# Tuning a nanobody against a bacterial BRCT domain-containing protein

The surface this nanobody covers on its target, a bacterial BRCT domain-containing protein, is mostly helical, with an adjoining loop. Leucines and alanines offer nonpolar patches there, among charged side chains that can both pack and form hydrogen bonds.

Target sequence: MPTHCPECNTRLIKTKKTEAIWRCPNGSCPSRRWRQILHYVSKSALDIESLGEKNVVALINAGLIRDSADIYKIKQEDLLKLERFADISARKLVKAVADKQAPPLHRFIYGLGIRHVGEQTAVDLADKFKNLASLGRATYSELIEVDGIGEVVAEAIVAWFASPANQKLLAKFEAYGVRPKSVISRTGELAGKSFVVTGHLESMGREQAAERVRELGGTFQSSVGKDTDYLVVGGNVGESKLKKARTLGTKQISEADLLKLLNR

Starting nanobody sequence: EVQLVESGGGLVQPGGSLRLSCAASGFTFDFSTMSWVRQAPGKGLEWVATIYFDESRKDYVDSVKGRFTISRDNAKKSLYLQMNSLRAEDTAVYYCAKTFWGSREIESRGQGTLVTVSS

Co-folded model of the target and the binder:
Amino acid sequence: MPTHCPECNTRLIKTKKTEAIWRCPNGSCPSRRWRQILHYVSKSALDIESLGEKNVVALINAGLIRDSADIYKIKQEDLLKLERFADISARKLVKAVADKQAPPLHRFIYGLGIRHVGEQTAVDLADKFKNLASLGRATYSELIEVDGIGEVVAEAIVAWFASPANQKLLAKFEAYGVRPKSVISRTGELAGKSFVVTGHLESMGREQAAERVRELGGTFQSSVGKDTDYLVVGGNVGESKLKKARTLGTKQISEADLLKLLNR
Amino acid sequence: EVQLVESGGGLVQPGGSLRLSCAASGFTFDFSTMSWVRQAPGKGLEWVATIYFDESRKDYVDSVKGRFTISRDNAKKSLYLQMNSLRAEDTAVYYCAKTFWGSREIESRGQGTLVTVSS
Repeated sequence: MPTHCPECNTRLIKTKKTEAIWRCPNGSCPSRRWRQILHYVSKSALDIESLGEKNVVALINAGLIRDSADIYKIKQEDLLKLERFADISARKLVKAVADKQAPPLHRFIYGLGIRHVGEQTAVDLADKFKNLASLGRATYSELIEVDGIGEVVAEAIVAWFASPANQKLLAKFEAYGVRPKSVISRTGELAGKSFVVTGHLESMGREQAAERVRELGGTFQSSVGKDTDYLVVGGNVGESKLKKARTLGTKQISEADLLKLLNR
Repeated sequence: EVQLVESGGGLVQPGGSLRLSCAASGFTFDFSTMSWVRQAPGKGLEWVATIYFDESRKDYVDSVKGRFTISRDNAKKSLYLQMNSLRAEDTAVYYCAKTFWGSREIESRGQGTLVTVSS
């Protein structure tokens, strides 16, 4: 087993005593930067279609990007100097990046790659703090009060925002015009109502439905709980959510019923 | 702890000029978005100008464009506002403010410096 990272020669560590895996702790390690940029552009995060692994590696090797914020500075003329790009592909990449300058807050938080912050935790943080500025000011005590956030996650968040390297990253995002959308205070016709979807919706994607519900003041959940008001039943449903809804007495509605609620 | 100390206000005639300064401490000034905001008598706070961590981007409210220039000196941890062609409606207490992520929401501000534009 190597004792030092083969990329940057920093001594490897275990993040937990029980982990079998040694990892590089160097925040400036090229291998970590590559993985952080790929995470940021991934489908679950910013979903920047033109920035797959091959293109990200090419951009890093050309010195055009060193972190996730740098993707927003890429110009068409810079790309055309690279063998991989022609006029059409260069324009497509620049447009794909530009289309993601105002991402949903939860996707941006997830895209930051904060250790122990997964997709659902990012949603919960966005809902609690409403905007990036408020999250950046959050104290450990405020973070631990969020459902599903324990001591390890709260420490990771506080440490992430306290790091000078991450503070610089955020300053770059801001200067380059990245404006994550604030979460609107919950007022509207669906205020206090919670929804779960099972199966396939014909009219919209699952995330689009979640966004529509949230815009009207409602909550979208991944699983049926005691506080779930509606289970939306789409096509090709599995039995587990239906069974849990029956056990808990959760009201089941059709996609047509959902659309009526969303269009009122 | 964030501290922001404004200076350079005073009484000036219409058409005159003033240069406001703000000394900053207690935070990473070099990576912070800085703004000037003002409060005219009997009015709420109005955003005036913002400068990002580097000097390549600056934003102004329409009423001061072409007359005011925001600048910063990261080595001195200082923020500046050069105000030219002053008008009576520019009379206000001016505050140096630390703002975050393009938001015009104020994280911290100083005590302010009074600018009075009067004949």

Residues are numbered sequentially along each chain, not by an antibody scheme. All structures and effects on binding described here are computed, not measured.

In the starting design, the binder's CDR1 lays Phe31 against target Gln167 and Lys168, while Thr28 and Thr33 hydrogen-bond to target Gln167 and Glu174, respectively. In CDR2, Tyr52 and Phe53 cover the target helix around Ala175. In CDR3, Phe100 rests on target Ala133, and Trp101 meets target Leu132, Leu170 and Glu174. Each step mutates the best design so far and is compared with it.

## Step 1: F31L/W101P

F31L/W101P is predicted to be damaging, and the starting design stays. The variant cannot be placed reliably on the target, so only the old contacts offer clues. Leucine removes the ring lying on target Gln167 and Lys168, while proline gives up most of tryptophan's surface and constrains the CDR3 backbone. Either could be responsible.

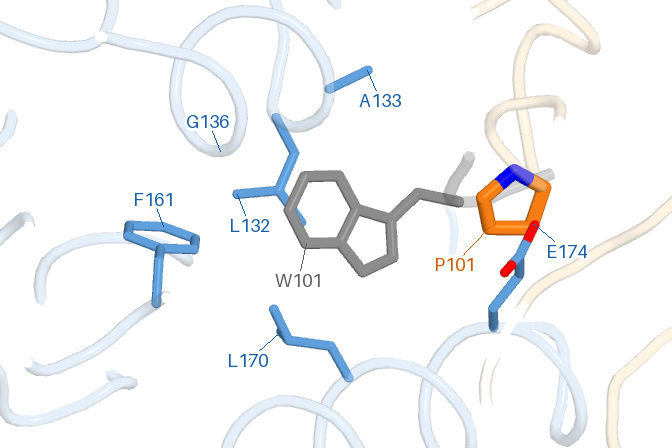
W101P, overlaid on the earlier pose near target Leu132, Leu170 and Glu174, with the old side chain gray, the new one orange and target residues blue. The close-ups each come from a single predicted structure, whose polar contacts are dashed; the description keeps to bonds found in a majority of the models.

## Step 2: W101Y/E105D

With W101Y/E105D, predicted binding is much stronger, and both mutations are carried forward. Binder Tyr101 still touches target Leu132 and Glu174, and now reaches the loop residues Val178, Arg179 and Pro180. Its backbone hydrogen-bonds to Glu174, and it also bonds to the backbones of Glu174 and Val178. Binder Gly102 loses its backbone bond to Glu174, but Phe100 spreads onto target Leu132 and Leu170.

Binder Asp105 only grazes target Arg137, where glutamate had no lasting contact. The tyrosine looks the likelier contributor, though the pair does not separate the two.

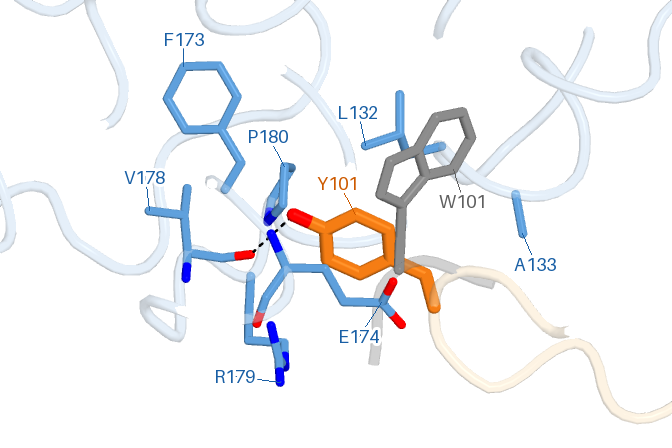
W101Y among target Leu132, Glu174, Val178, Arg179 and Pro180.

## Step 3: S103V/D105S

The S103V/D105S variant is expected to be a weaker binder and is set aside. In the best design so far, CDR3 Ser103 hydrogen-bonds to target Arg137. Valine has no hydroxyl and loses that contact. Binder Ser105 brushes target Ala133 and Arg137 but lacks aspartate's negative charge, so both mutations may leave the arginine with poorer partners.

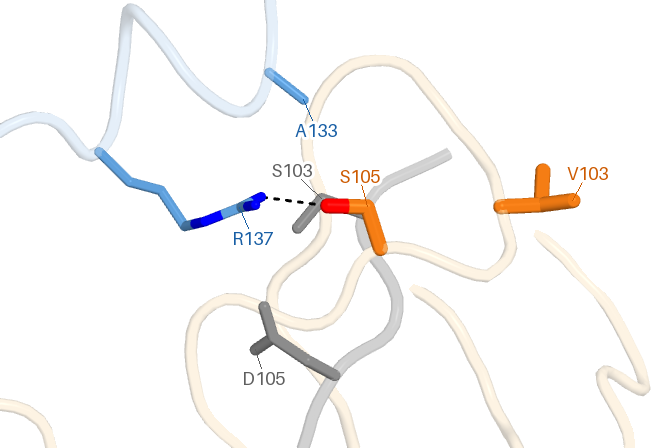
S103V/D105S near target Ala133 and Arg137, with the old binder overlaid on the new pose.

## Step 4: T28V/R57Y/S103I

T28V/R57Y/S103I is predicted to destabilize the complex greatly and is dropped. Binder Arg57 in CDR2 sits near target Arg179, so replacing it could ease repulsion between positive charges. However, isoleucine cannot reproduce the hydroxyl bond from Ser103 to target Arg137. Binder Thr28 by now only skims Gln167. With no dependable model of the new complex, the loss cannot be apportioned.

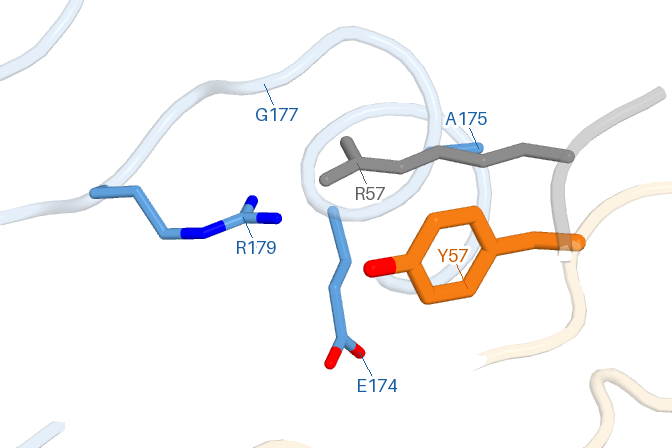
R57Y beside target Glu174, Ala175, Gly177 and Arg179.

## Step 5: E55G/I106V

E55G/I106V is predicted to be advantageous and becomes the best design so far. Neither binder position, 55 in CDR2 or 106 in CDR3, touches the target consistently before or after. The contacts do not explain this gain.

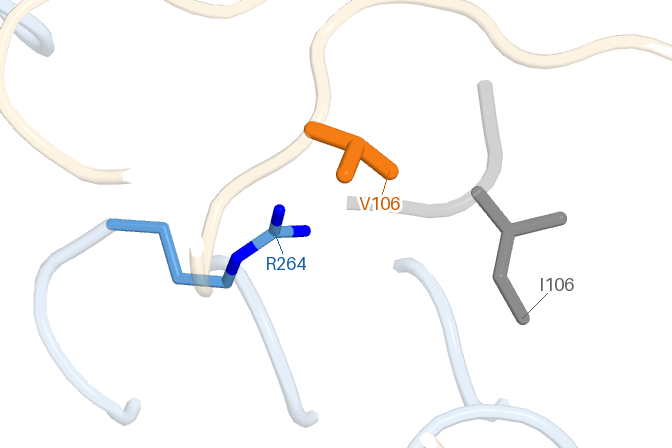
I106V with target Arg264, the old binder overlaid on the new pose.

## Step 6: F31I/Y101H

Predicted binding is much weaker with F31I/Y101H, so neither mutation is kept. Binder Phe31 at this stage covers target Pro164 as well as Gln167 and Lys168, and branched isoleucine may fit there less well than a flat ring. Histidine is smaller and more polar than Tyr101 and may fail to span target Leu132 and Pro180. Both ideas are tentative, since the variant's placement is uncertain.

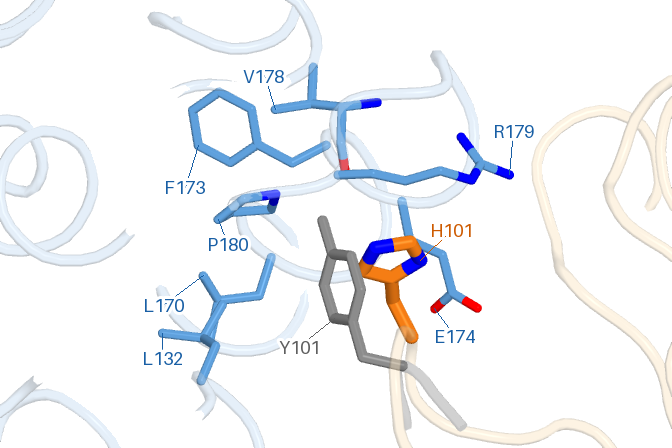
Y101H among target Leu132, Leu170, Glu174 and Pro180.

## Step 7: T28D/F31Y/Y101W

T28D/F31Y/Y101W is predicted to be highly damaging and is discarded. Binder Asp28 loses touch with the target, and Tyr31 holds only target Lys168. Trp101 rests on target Leu170 alone, without tyrosine's loop contacts or hydrogen bonds. Binder Phe100 leaves target Leu132, Ala133 and Leu170 for Arg137. The restored bond from binder Gly102 to Glu174 apparently cannot offset so much lost packing.

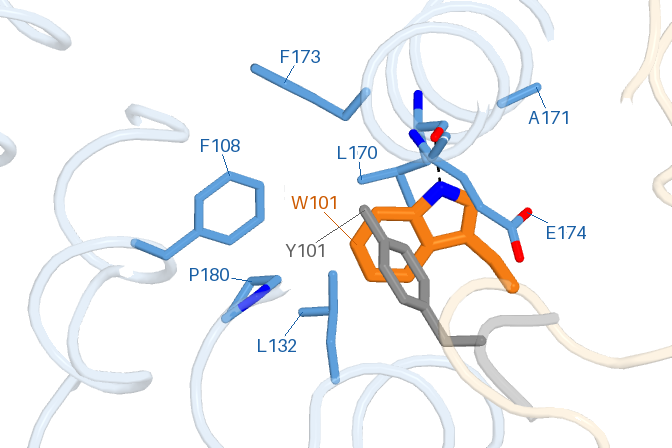
Y101W with target Leu132, Leu170, Phe173 and Glu174.

## Step 8: Y52L/V106W

Y52L/V106W is expected to give a far weaker binder and is not adopted. Binder Tyr52 lies against target Glu174 and Ala175 and hydrogen-bonds to Arg179, and leucine offers neither its ring nor its hydroxyl. A bulky tryptophan at binder position 106, previously out of contact, might also disturb CDR3. No trustworthy pose emerges to distinguish these possibilities.

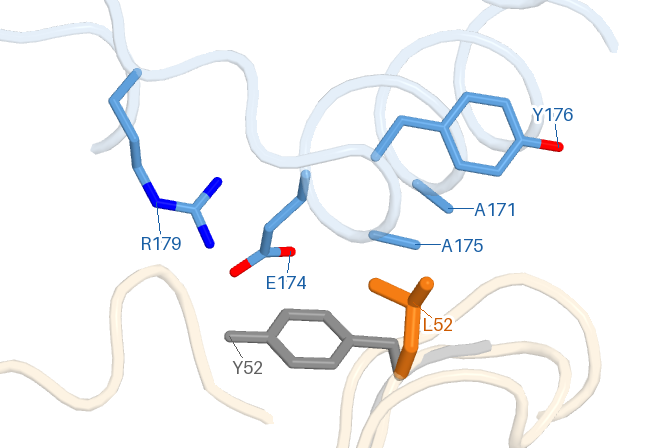
Y52L, overlaid on the earlier pose near target Glu174, Ala175 and Arg179.

## Step 9: T28D/Y101W/E107D

T28D/Y101W/E107D is predicted to destabilize the complex severely, leaving the best design so far unchanged. Here binder Trp101 packs widely, including against target Leu132, Leu170, Phe173 and Pro180. It keeps its own backbone bond to Glu174 but lacks tyrosine's bonds to the target backbone.

Binder Phe100 trades target Leu132 for Gly136 and Phe161, and Phe31 loses target Pro164. The two new aspartates give up faint contacts with target Gln167 and Arg137. Extensive packing by one residue evidently does not ensure a better prediction.

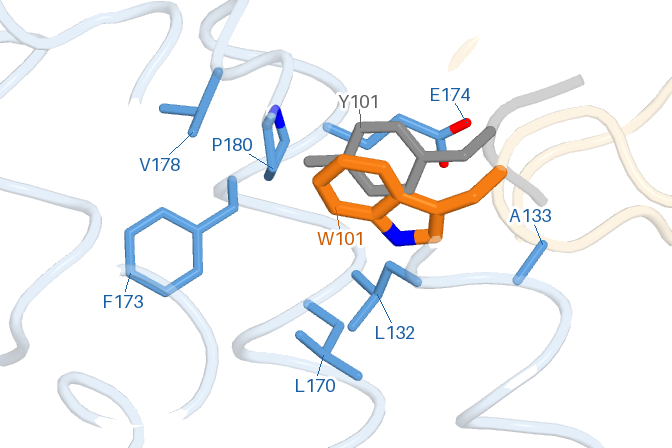
Y101W among target Leu132, Ala133, Leu170, Phe173 and Pro180.

## Step 10: T28S/Y101F

T28S/Y101F is predicted to be tolerated, with binding about unchanged, and the best design so far keeps Thr28 and Tyr101. Serine grazes target Gln167 just as threonine does. Binder Phe101 sits against target Leu132, Leu170, Phe173, Glu174 and Pro180 and retains its backbone bond to Glu174. The bonds to the target backbone disappear with the hydroxyl, which suggests that they are dispensable or that new nonpolar packing compensates.

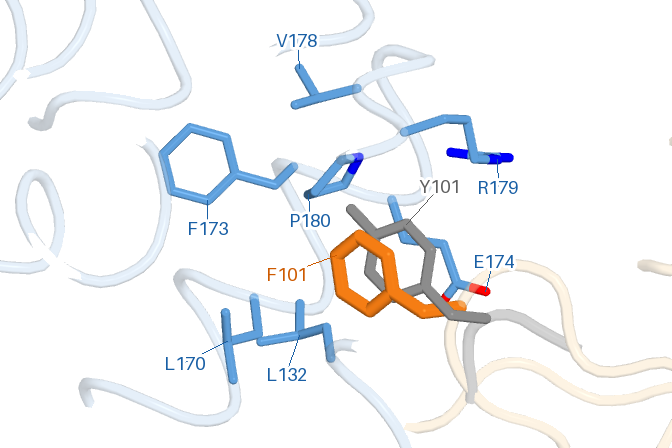
Y101F among target Leu132, Leu170, Phe173, Glu174 and Pro180.

## Step 11: R57I/Y101W

R57I/Y101W makes predicted binding much weaker and is rejected. Binder Ile57 removes the like charge near target Arg179 but forms no stable contact. Trp101 packs broadly, even reaching target Phe108, yet makes none of tyrosine's hydrogen bonds, while binder Gly102 bonds to Glu174 again. The larger ring may seat CDR3 less favorably, although losing Arg57 could also matter.

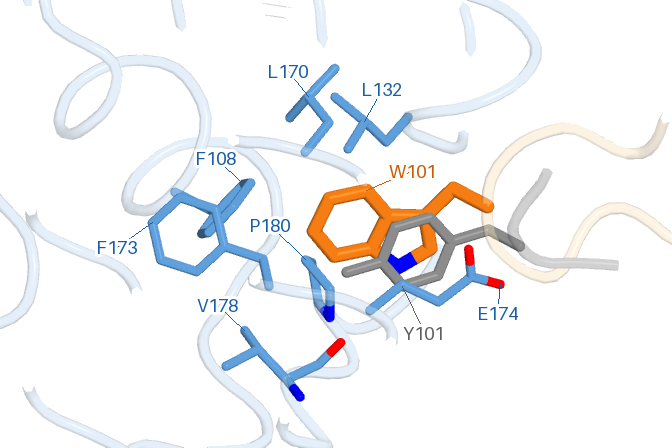
Y101W with target Phe108, Leu132, Leu170, Phe173 and Val178.

## Step 12: F31D/D105E

F31D/D105E is predicted to be very damaging and goes no further. The variant has no well-defined bound position. A short, charged aspartate probably cannot replace the packing of binder Phe31, even with positive target Lys168 nearby. The other mutation conserves the charge near target Arg137 and seems milder, but is not tested alone.

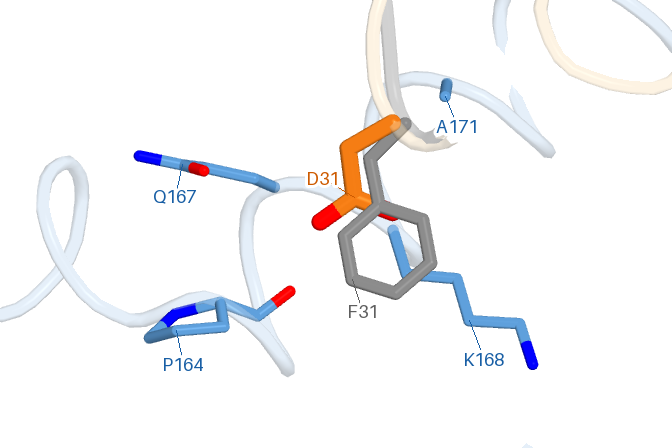
F31D, overlaid on the earlier pose near target Pro164, Gln167 and Lys168.

## Step 13: R57L/Y101W/V106I

The R57L/Y101W/V106I variant is expected to be a much weaker binder and is left behind. Its contacts cannot be modelled with confidence. It again replaces binder Tyr101, which bonds to target Glu174 and Val178, removes the arginine near target Arg179 and reverses part of step 5. Every return to Trp101 has fared badly, though always alongside other mutations.

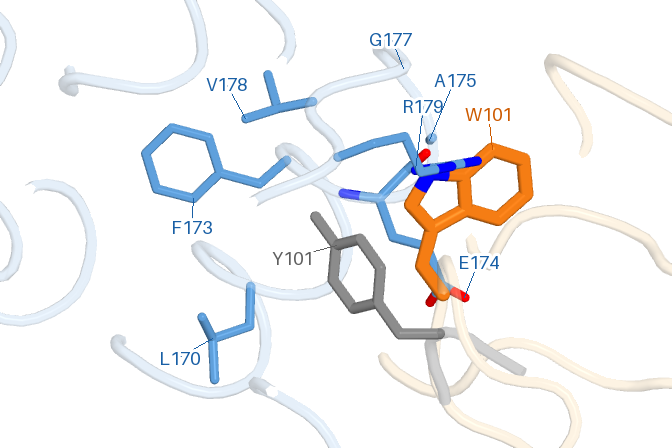
Y101W, overlaid on the earlier pose near target Leu170, Glu174, Val178 and Arg179.

## Step 14: D30E/F53Y/E107D

D30E/F53Y/E107D is predicted to stabilize the complex, and all three mutations are kept. Binder Tyr53 preserves phenylalanine's packing against target Ala171, Lys172 and Ala175 and adds a hydrogen bond to Tyr176. Binder position 30 in CDR1 remains out of steady contact, and Asp107 in CDR3 loses a faint touch on target Arg137. The added hydroxyl is a plausible source of the gain, but is not isolated.

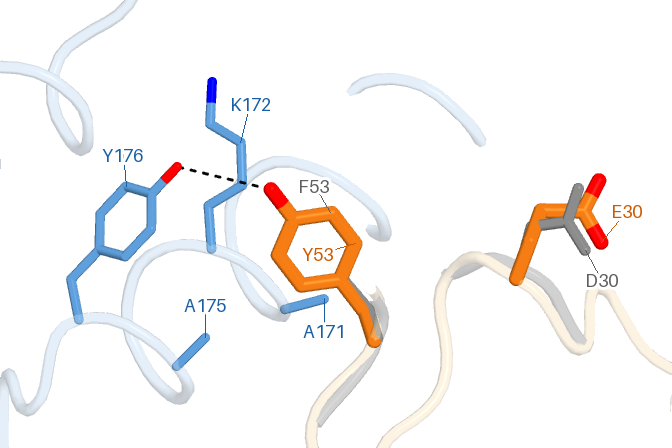
F53Y and D30E with target Ala171, Lys172, Ala175 and Tyr176.

## The resulting design: D30E/F53Y/E55G/W101Y/E105D/I106V/E107D

The best design overall combines steps 2, 5 and 14 and is predicted to bind far more strongly than the start, with a confidently modelled interface.

Final sequence: EVQLVESGGGLVQPGGSLRLSCAASGFTFEFSTMSWVRQAPGKGLEWVATIYYDGSRKDYVDSVKGRFTISRDNAKKSLYLQMNSLRAEDTAVYYCAKTFYGSRDVDSRGQGTLVTVSS

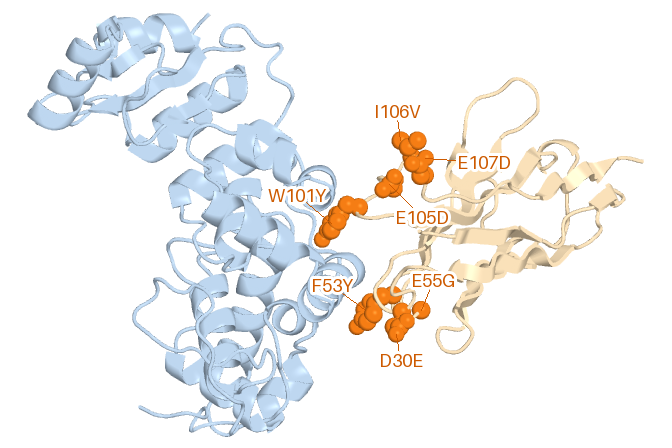
The whole final complex, with the target pale blue, the binder pale orange and side chains that differ from the start as orange spheres.

## What this target wants from a binder

The predictions favor aromatic side chains across all three CDRs. Binder Phe31 covers target Pro164, Gln167 and Lys168. Tyr52 and Tyr53 combine helix packing with hydrogen bonds to target Arg179 and Tyr176, and Phe100 covers target Leu132, Ala133 and Leu170. At binder position 101, tyrosine or phenylalanine suits the space between target Leu132, Glu174 and Pro180. Small hydroxyl-bearing residues complete the interface, with Thr33 bonding to target Glu174 and Ser103 to Arg137.

The predictions disfavor variants with tryptophan, histidine or proline at 101, nonpolar branched residues at 103, or replacements for Phe31 or Tyr52. No variant replacing Arg57 improves, despite its nearby like charge. Because the mutations always come in groups, each of these preferences remains an inference.